The target is the Mycoplasmopsis nucleoid-associated protein GOQ20_00600: MFSPNMLKQMKKMQKELEEKQAAFEEKEFSAEKYGVKVVVSGAFEVKSVTIDPELLEDGDVESLQDVFYVVLNEVLQNIKDEQAELTPQMPSGMPF

The starting design is a 65-residue minibinder: SSAIREAIAAMVIELELEAGDRLSPEVREKLGRLRRVLGDESSSNREAIRAFRELVEALEKDLEQ

This is the structural model for those sequences.
Amino acid sequence: MFSPNMLKQMKKMQKELEEKQAAFEEKEFSAEKYGVKVVVSGAFEVKSVTIDPELLEDGDVESLQDVFYVVLNEVLQNIKDEQAELTPQMPSGMPF
Amino acid sequence: SSAIREAIAAMVIELELEAGDRLSPEVREKLGRLRRVLGDESSSNREAIRAFRELVEALEKDLEQ
Repeated sequence: MFSPNMLKQMKKMQKELEEKQAAFEEKEFSAEKYGVKVVVSGAFEVKSVTIDPELLEDGDVESLQDVFYVVLNEVLQNIKDEQAELTPQMPSGMPF
Repeated sequence: SSAIREAIAAMVIELELEAGDRLSPEVREKLGRLRRVLGDESSSNREAIRAFRELVEALEKDLEQ
């Protein structure tokens, strides 16, 4: 069986992983272009969408959809990039 | 892959090197589930962390007996 010290290190890592993931999920990410702003949490929950009323004046739905598509994908990509780099503190004494 | 998942995978390798075939049936079951989650490209960090927690809990239970 593995040593009691290794179990202690595994429990410490488990707690740190849970804490870091939870904190990340509470972070807010946003992007804004051309009068459209989207805010999304690290848990991928949309928090707000803001559209400049002037964008609605000419009824150009396709342009609005294109801008929203760009803004949303930008913020989602930013979240994915930051989540991929999210790391725990490594337990002391790990051979790797 | 994410750094969290890589850290969990590294810890799993260390566990296997130290314990080998001496893991209890319950621990082996949790380890198998964790490996499946880590190998599933569509699984989330939460799923991996949950599977890792269950492995740690099973190991702790074995040492308390």

The site combines greasy target side chains (Phe2, Leu7, Met10, Met13, Leu17), polar helical neighbours (Lys11, Gln14, Glu18, Gln21, Glu25) and the stretch from Gln83 to Phe96. The binder meets it with helices 1 and 3. All structures and binding effects here, however plausible, are computed rather than measured.

Each mutant is compared with the incumbent, the best design so far. Edited residues belong to the binder, and the residues they touch belong to the target.

## Mutant 1: I4V, M11F, V56P

Ile4 touches Leu17 and hydrogen-bonds to Leu86 through the backbone, Met11 lies against Met10, Met13 and Met94, and Val56 meets Met10 and Lys11. The mutant is predicted to weaken binding greatly. Phe11 adds Met6, but Val4 loses the backbone bond. Pro56 keeps valine's partners, yet proline disrupts helices and is a likely culprit.

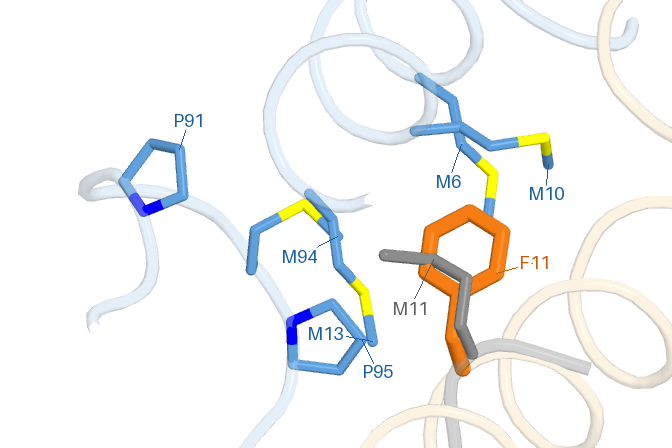
M11F near target Met6, Met10, Met13 and Met94, with the old side chain gray, the new one orange and target residues blue. Only one of the repeated predictions is pictured each time, with dashes for its possible hydrogen bonds; the text counts only contacts that most of the models share.

## Mutant 2: I8W, M11I, R22M

Ile8 contacts Met13 and Leu17, Met11 sits among three methionines, and Arg22 grazes Met1. Together the edits are predicted to weaken binding. Trp8 keeps only Leu17, Ile11 trades Met10 and Met94 for Phe96, and Met22 has no lasting contact. Tryptophan may be too bulky here, though its effect is not isolated.

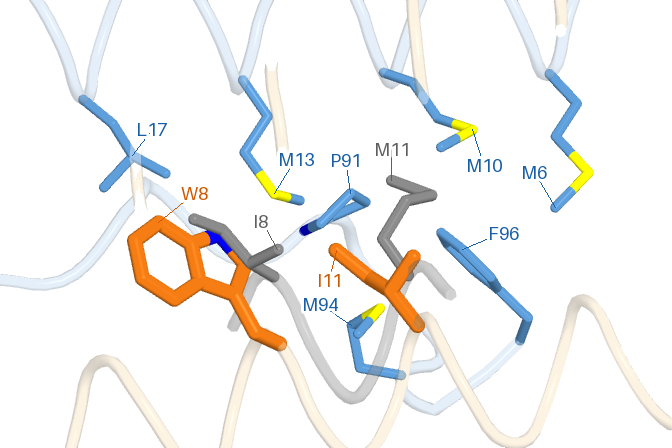
M11I and I8W beside target Met10, Met13, Leu17 and Phe96.

## Mutant 3: A7L, I49F, R53F

Ala7 rests on Pro88, Ile49 spans Leu17, Glu18 and Gln21, and Arg53 touches Gln14 and forms a salt bridge with Glu18. Binding is predicted to weaken sharply. Leu7 moves to Met13 and Phe96, Phe49 holds only Leu17, and Phe53 cannot pair with a charge. The binder's N-terminus also releases target Ala84, suggesting that the added bulk unsettles the fit.

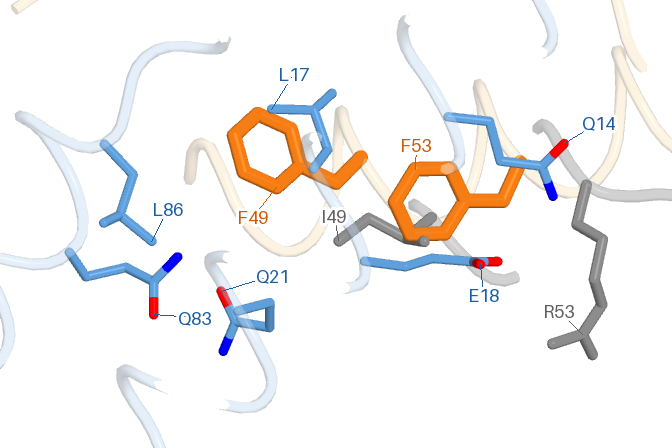
I49F and R53F facing target Gln14, Leu17, Glu18 and Gln21.

## Mutant 4: E14V, V56E, E60N

Glu14 touches Pro95, Val56 covers Met10 and Lys11, and Glu60 contacts Leu7 while pairing with Lys11. This combination is predicted to weaken binding. Val14 adds Met6, Glu56 keeps valine's partners, and Asn60 reduces the salt bridge to a hydrogen bond. That lost pairing, or a charge placed against greasy Met10, could be responsible.

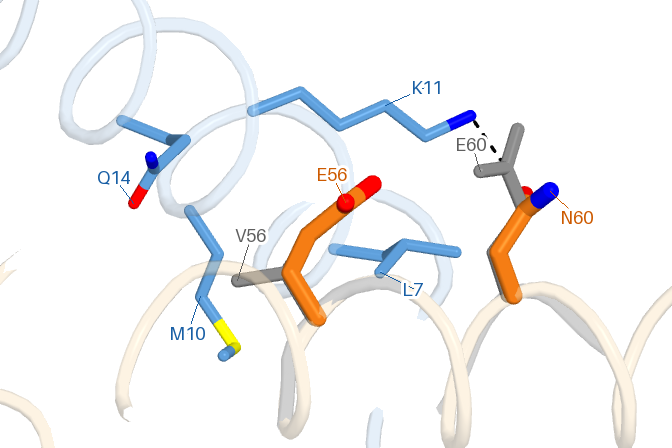
V56E and E60N near target Leu7, Met10 and Lys11.

## Mutant 5: I13V, E14R, R53K

Ile13 has no persistent target contact, Glu14 meets Pro95, and Arg53 pairs with Glu18. Predicted binding is essentially unchanged. Val13 stays off the interface, Arg14 keeps Pro95 and hydrogen-bonds to Gln9, and Lys53 preserves the salt bridge. Either positive side chain seems to serve at 53.

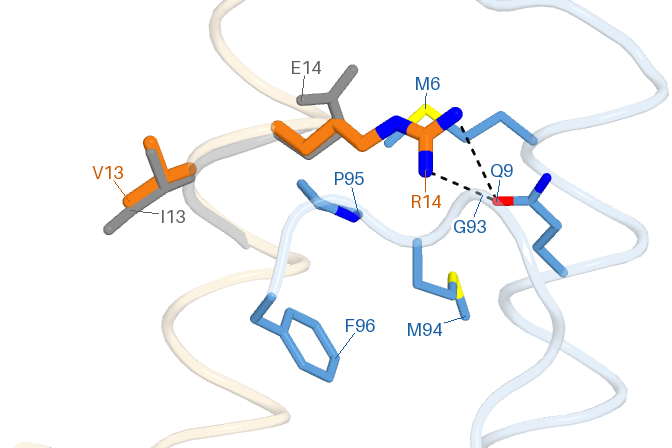
E14R and I13V, with target Gln9 and Pro95.

## Mutant 6: L15W

Leu15 leans on Phe2. Tryptophan here is predicted to leave binding about the same. Its ring also reaches Met6 and Met10, but binder Met11 and Glu14 let go of target Met94 and Pro95, so gains and losses may cancel.

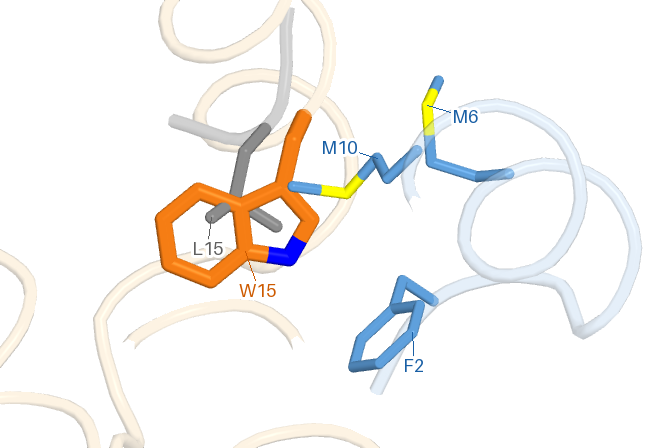
L15W among target Phe2, Met6 and Met10.

## Mutant 7: I49L, L59E, E60D

Ile49 lies across Leu17, Glu18 and Gln21, Leu59 touches Phe2 and Met10, and Glu60 meets Leu7 and Lys11. The edits are predicted to weaken binding. Leu49 keeps the same partners. Glu59 gains Met1, Leu7 and a hydrogen bond to Phe2's backbone but leaves Met10, while the shorter Asp60 keeps the salt bridge and loses Leu7. Putting a charge in this oily patch probably costs more than the new bond repays.

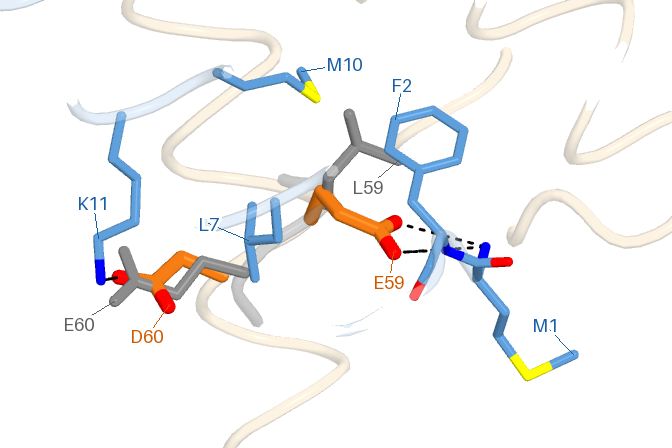
L59E and E60D beside target Phe2, Leu7, Met10 and Lys11.

## Mutant 8: M11Y, N45Y, R53V

Met11 occupies the methionine cluster, Asn45 hydrogen-bonds to Gln21 and touches Gln83, and Arg53 pairs with Glu18. The mutant is predicted to weaken binding. Tyr11 adds Gln9 and Pro91, but Tyr45 loses the hydrogen bond and Val53 the salt bridge. Extra packing apparently does not replace these polar links.

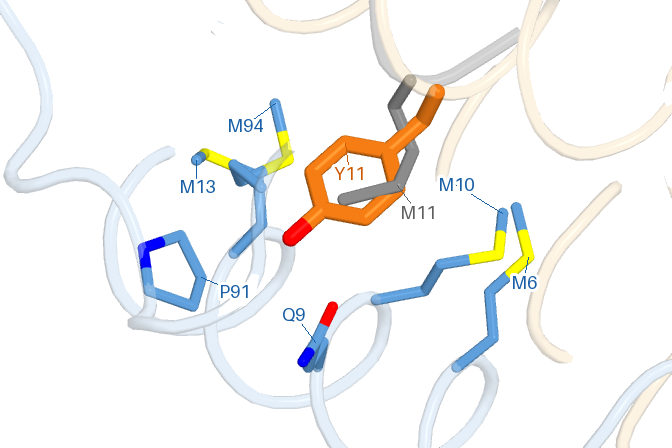
M11Y surrounded by target Gln9, Met10, Met13, Pro91 and Met94.

## Mutant 9: I4Y, E14V, L15K

Ile4 contacts Leu17 and Leu86, Glu14 touches Pro95, and Leu15 meets Phe2. Binding is predicted to weaken, and the binder shifts on the target. Tyr4 exchanges Leu17 for Pro88 and loses the backbone bond to Leu86, while Val14 and Lys15 make no sustained contact. Disturbing hydrophobic anchors at both ends of helix 1 may explain the movement.

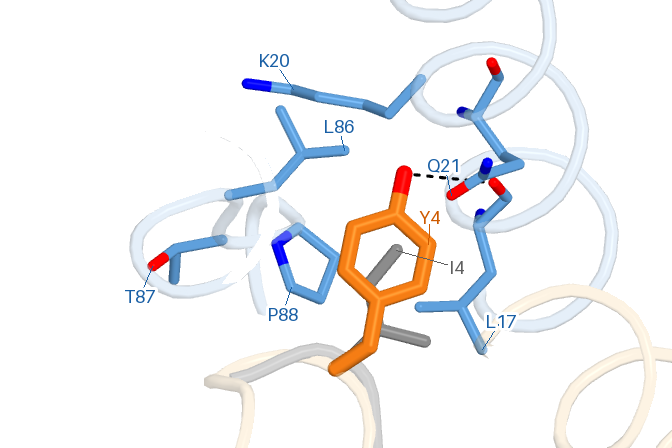
I4Y near target Leu17, Leu86 and Pro88.

## Mutant 10: A10G

Ala10 touches Phe96. Removing its methyl group makes no clear difference to predicted binding. Gly10 loses the contact, which therefore seems to contribute little.

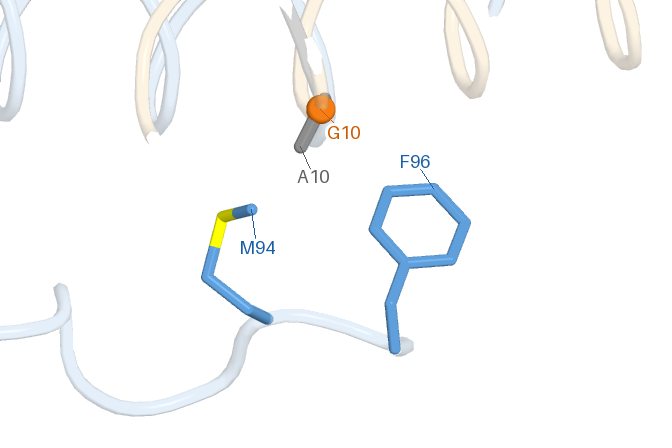
A10G with target Met94 and Phe96.

## Mutant 11: F52H, R53T, V56I

Phe52 nestles against Met10, Met13, Gln14 and Leu17, Arg53 pairs with Glu18, and Val56 touches Met10 and Lys11. These edits are predicted to weaken binding. All three new residues reach Gln14, His52 and Thr53 with hydrogen bonds. However, the ring's hydrophobic contacts and the salt bridge disappear, and were probably worth more.

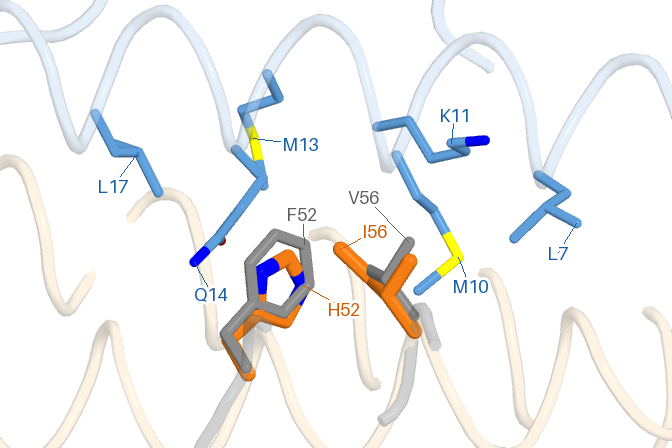
F52H and V56I facing target Met10, Met13, Gln14 and Leu17.

## Mutant 12: L17I, N45G, V56K

Binder Leu17 has no regular target partner, Asn45 bonds to Gln21, and Val56 meets Met10 and Lys11. The mutant is predicted to weaken binding severely. Ile17 remains uninvolved, Gly45 only brushes Gln21, and Lys56 adds Gln14 but brings a positive charge beside Lys11. Repulsion and the missing hydrogen bond may both matter, and the binder's N-terminus also detaches from target Ala84.

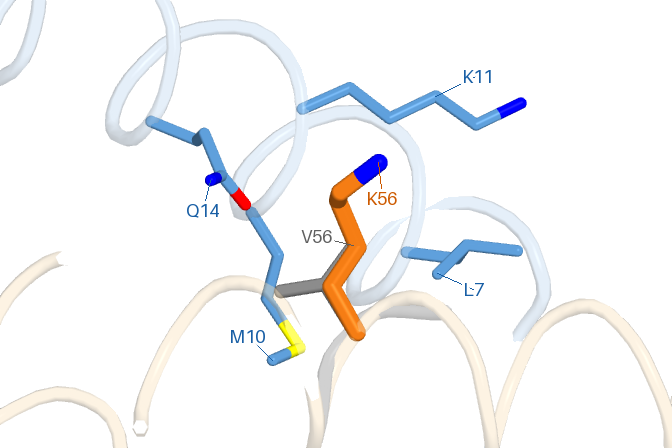
V56K beside target Met10, Lys11 and Gln14.

## Mutant 13: A3K

Ala3 touches Thr87 and shares a backbone hydrogen bond with Ala84. This edit is predicted to strengthen binding, and the mutant becomes the incumbent. Lys3 keeps both interactions and adds packing and a salt bridge with Glu85. The likely benefit is a long, positive side chain reaching an acidic neighbour without disturbing the backbone.

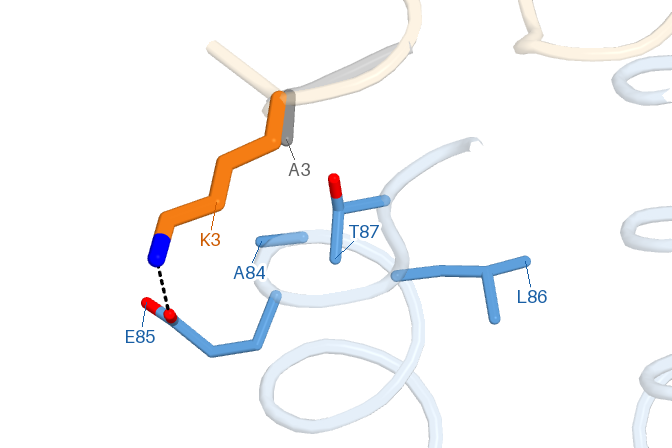
A3K alongside target Ala84, Glu85 and Thr87.

## Mutant 14: A7V, M11I, E14R

In the incumbent, Ala7 touches Pro88 and Phe96, Met11 meets Met10, Met13 and Met94, and Glu14 contacts Pro95. The trio is predicted to strengthen binding and is carried forward with Lys3. Val7 reaches Met13, Pro88 and Met90, Ile11 swaps Met94 for Phe96, and Arg14 moves to Met6, although binder Glu18 loses contacts with target Phe2 and Ser3. Compact branched side chains may fill this greasy region better. M11I and E14R appeared earlier in mutants with no predicted gain, so the improvement could come from Val7 or from the combination.

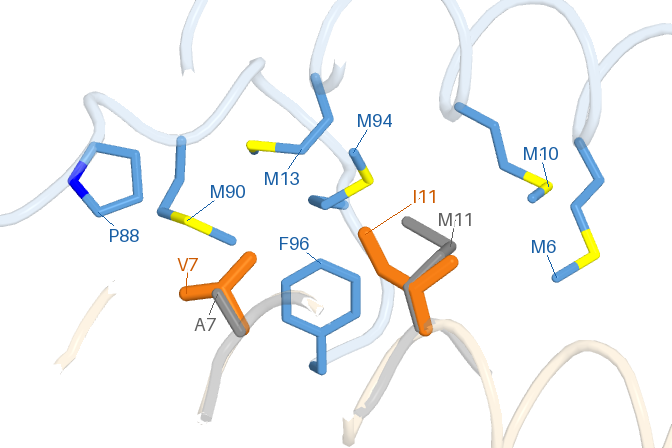
M11I and A7V among target Met10, Met13, Pro88, Met90 and Phe96.

## Mutant 15: V7M, E18K, I49Y

Val7 contacts Met13, Pro88 and Met90, binder Glu18 skims Met1, Phe2 and Met6, and Ile49 spans target Leu17, Glu18 and Gln21. Binding is predicted to weaken substantially. Met7 adds Met94 and Lys18 settles on Met6, but Tyr49 loses target Glu18, and binder Asn45 no longer bonds to Gln21. As in mutant 3, a long residue at 7 and a ring at 49 may crowd the interface.

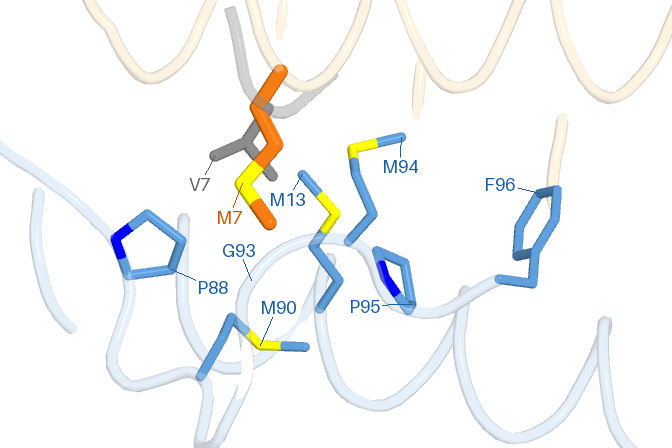
V7M near target Met13, Pro88, Met90 and Met94.

## Mutant 16: F52E

Phe52 sits against Met10, Gln14 and Leu17 in the incumbent. Glutamate here is predicted to weaken binding. Glu52 retains only Gln14, much as histidine did, which suggests that this position needs a hydrophobic side chain to cover Met10 and Leu17.

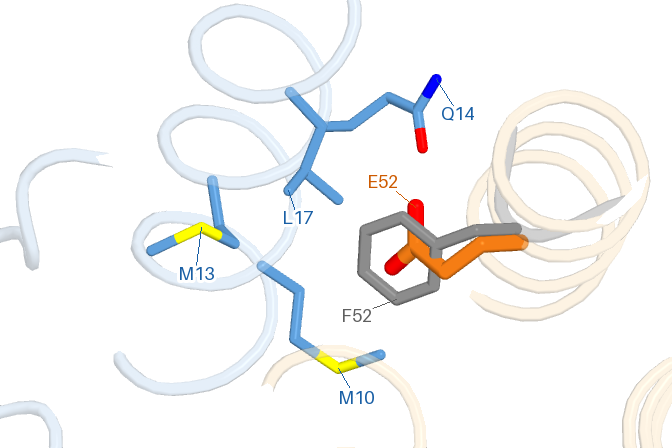
F52E facing target Met10, Gln14 and Leu17.

## What the target wants

The best design overall is mutant 14, carrying A3K, A7V, M11I and E14R: SSKIREVIAAIVIRLELEAGDRLSPEVREKLGRLRRVLGDESSSNREAIRAFRELVEALEKDLEQ

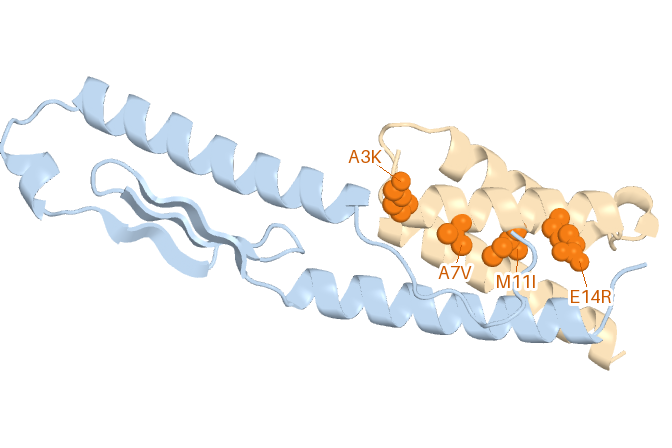
The final complex, with the target pale blue, the binder pale orange and side chains that differ from the start as orange spheres.

The predictions favor a hydrophobic centre with matched polar groups around it. On binder helix 1, Ile4, Val7, Ile8 and Ile11 cover target Met10, Met13, Leu17 and the loop from Leu86 onward, while leucine or tryptophan at 15 covers Phe2. On helix 3, they favor Phe52 flanked by Ile49, Val56 and Leu59.

At the edges, they favor Lys3 beside target Glu85, although that salt bridge does not persist in the final model. They also favor keeping binder Asn45 for target Gln21, Arg46 for Glu25, arginine or lysine at 53 for Glu18, and Glu60 for Lys11.

The predictions argue against a polar residue at binder position 52 and, less certainly because those edits came in groups, against rings at 4, 8 or 49, charges at 56 or 59, proline within helix 3, and trading established polar links for extra packing.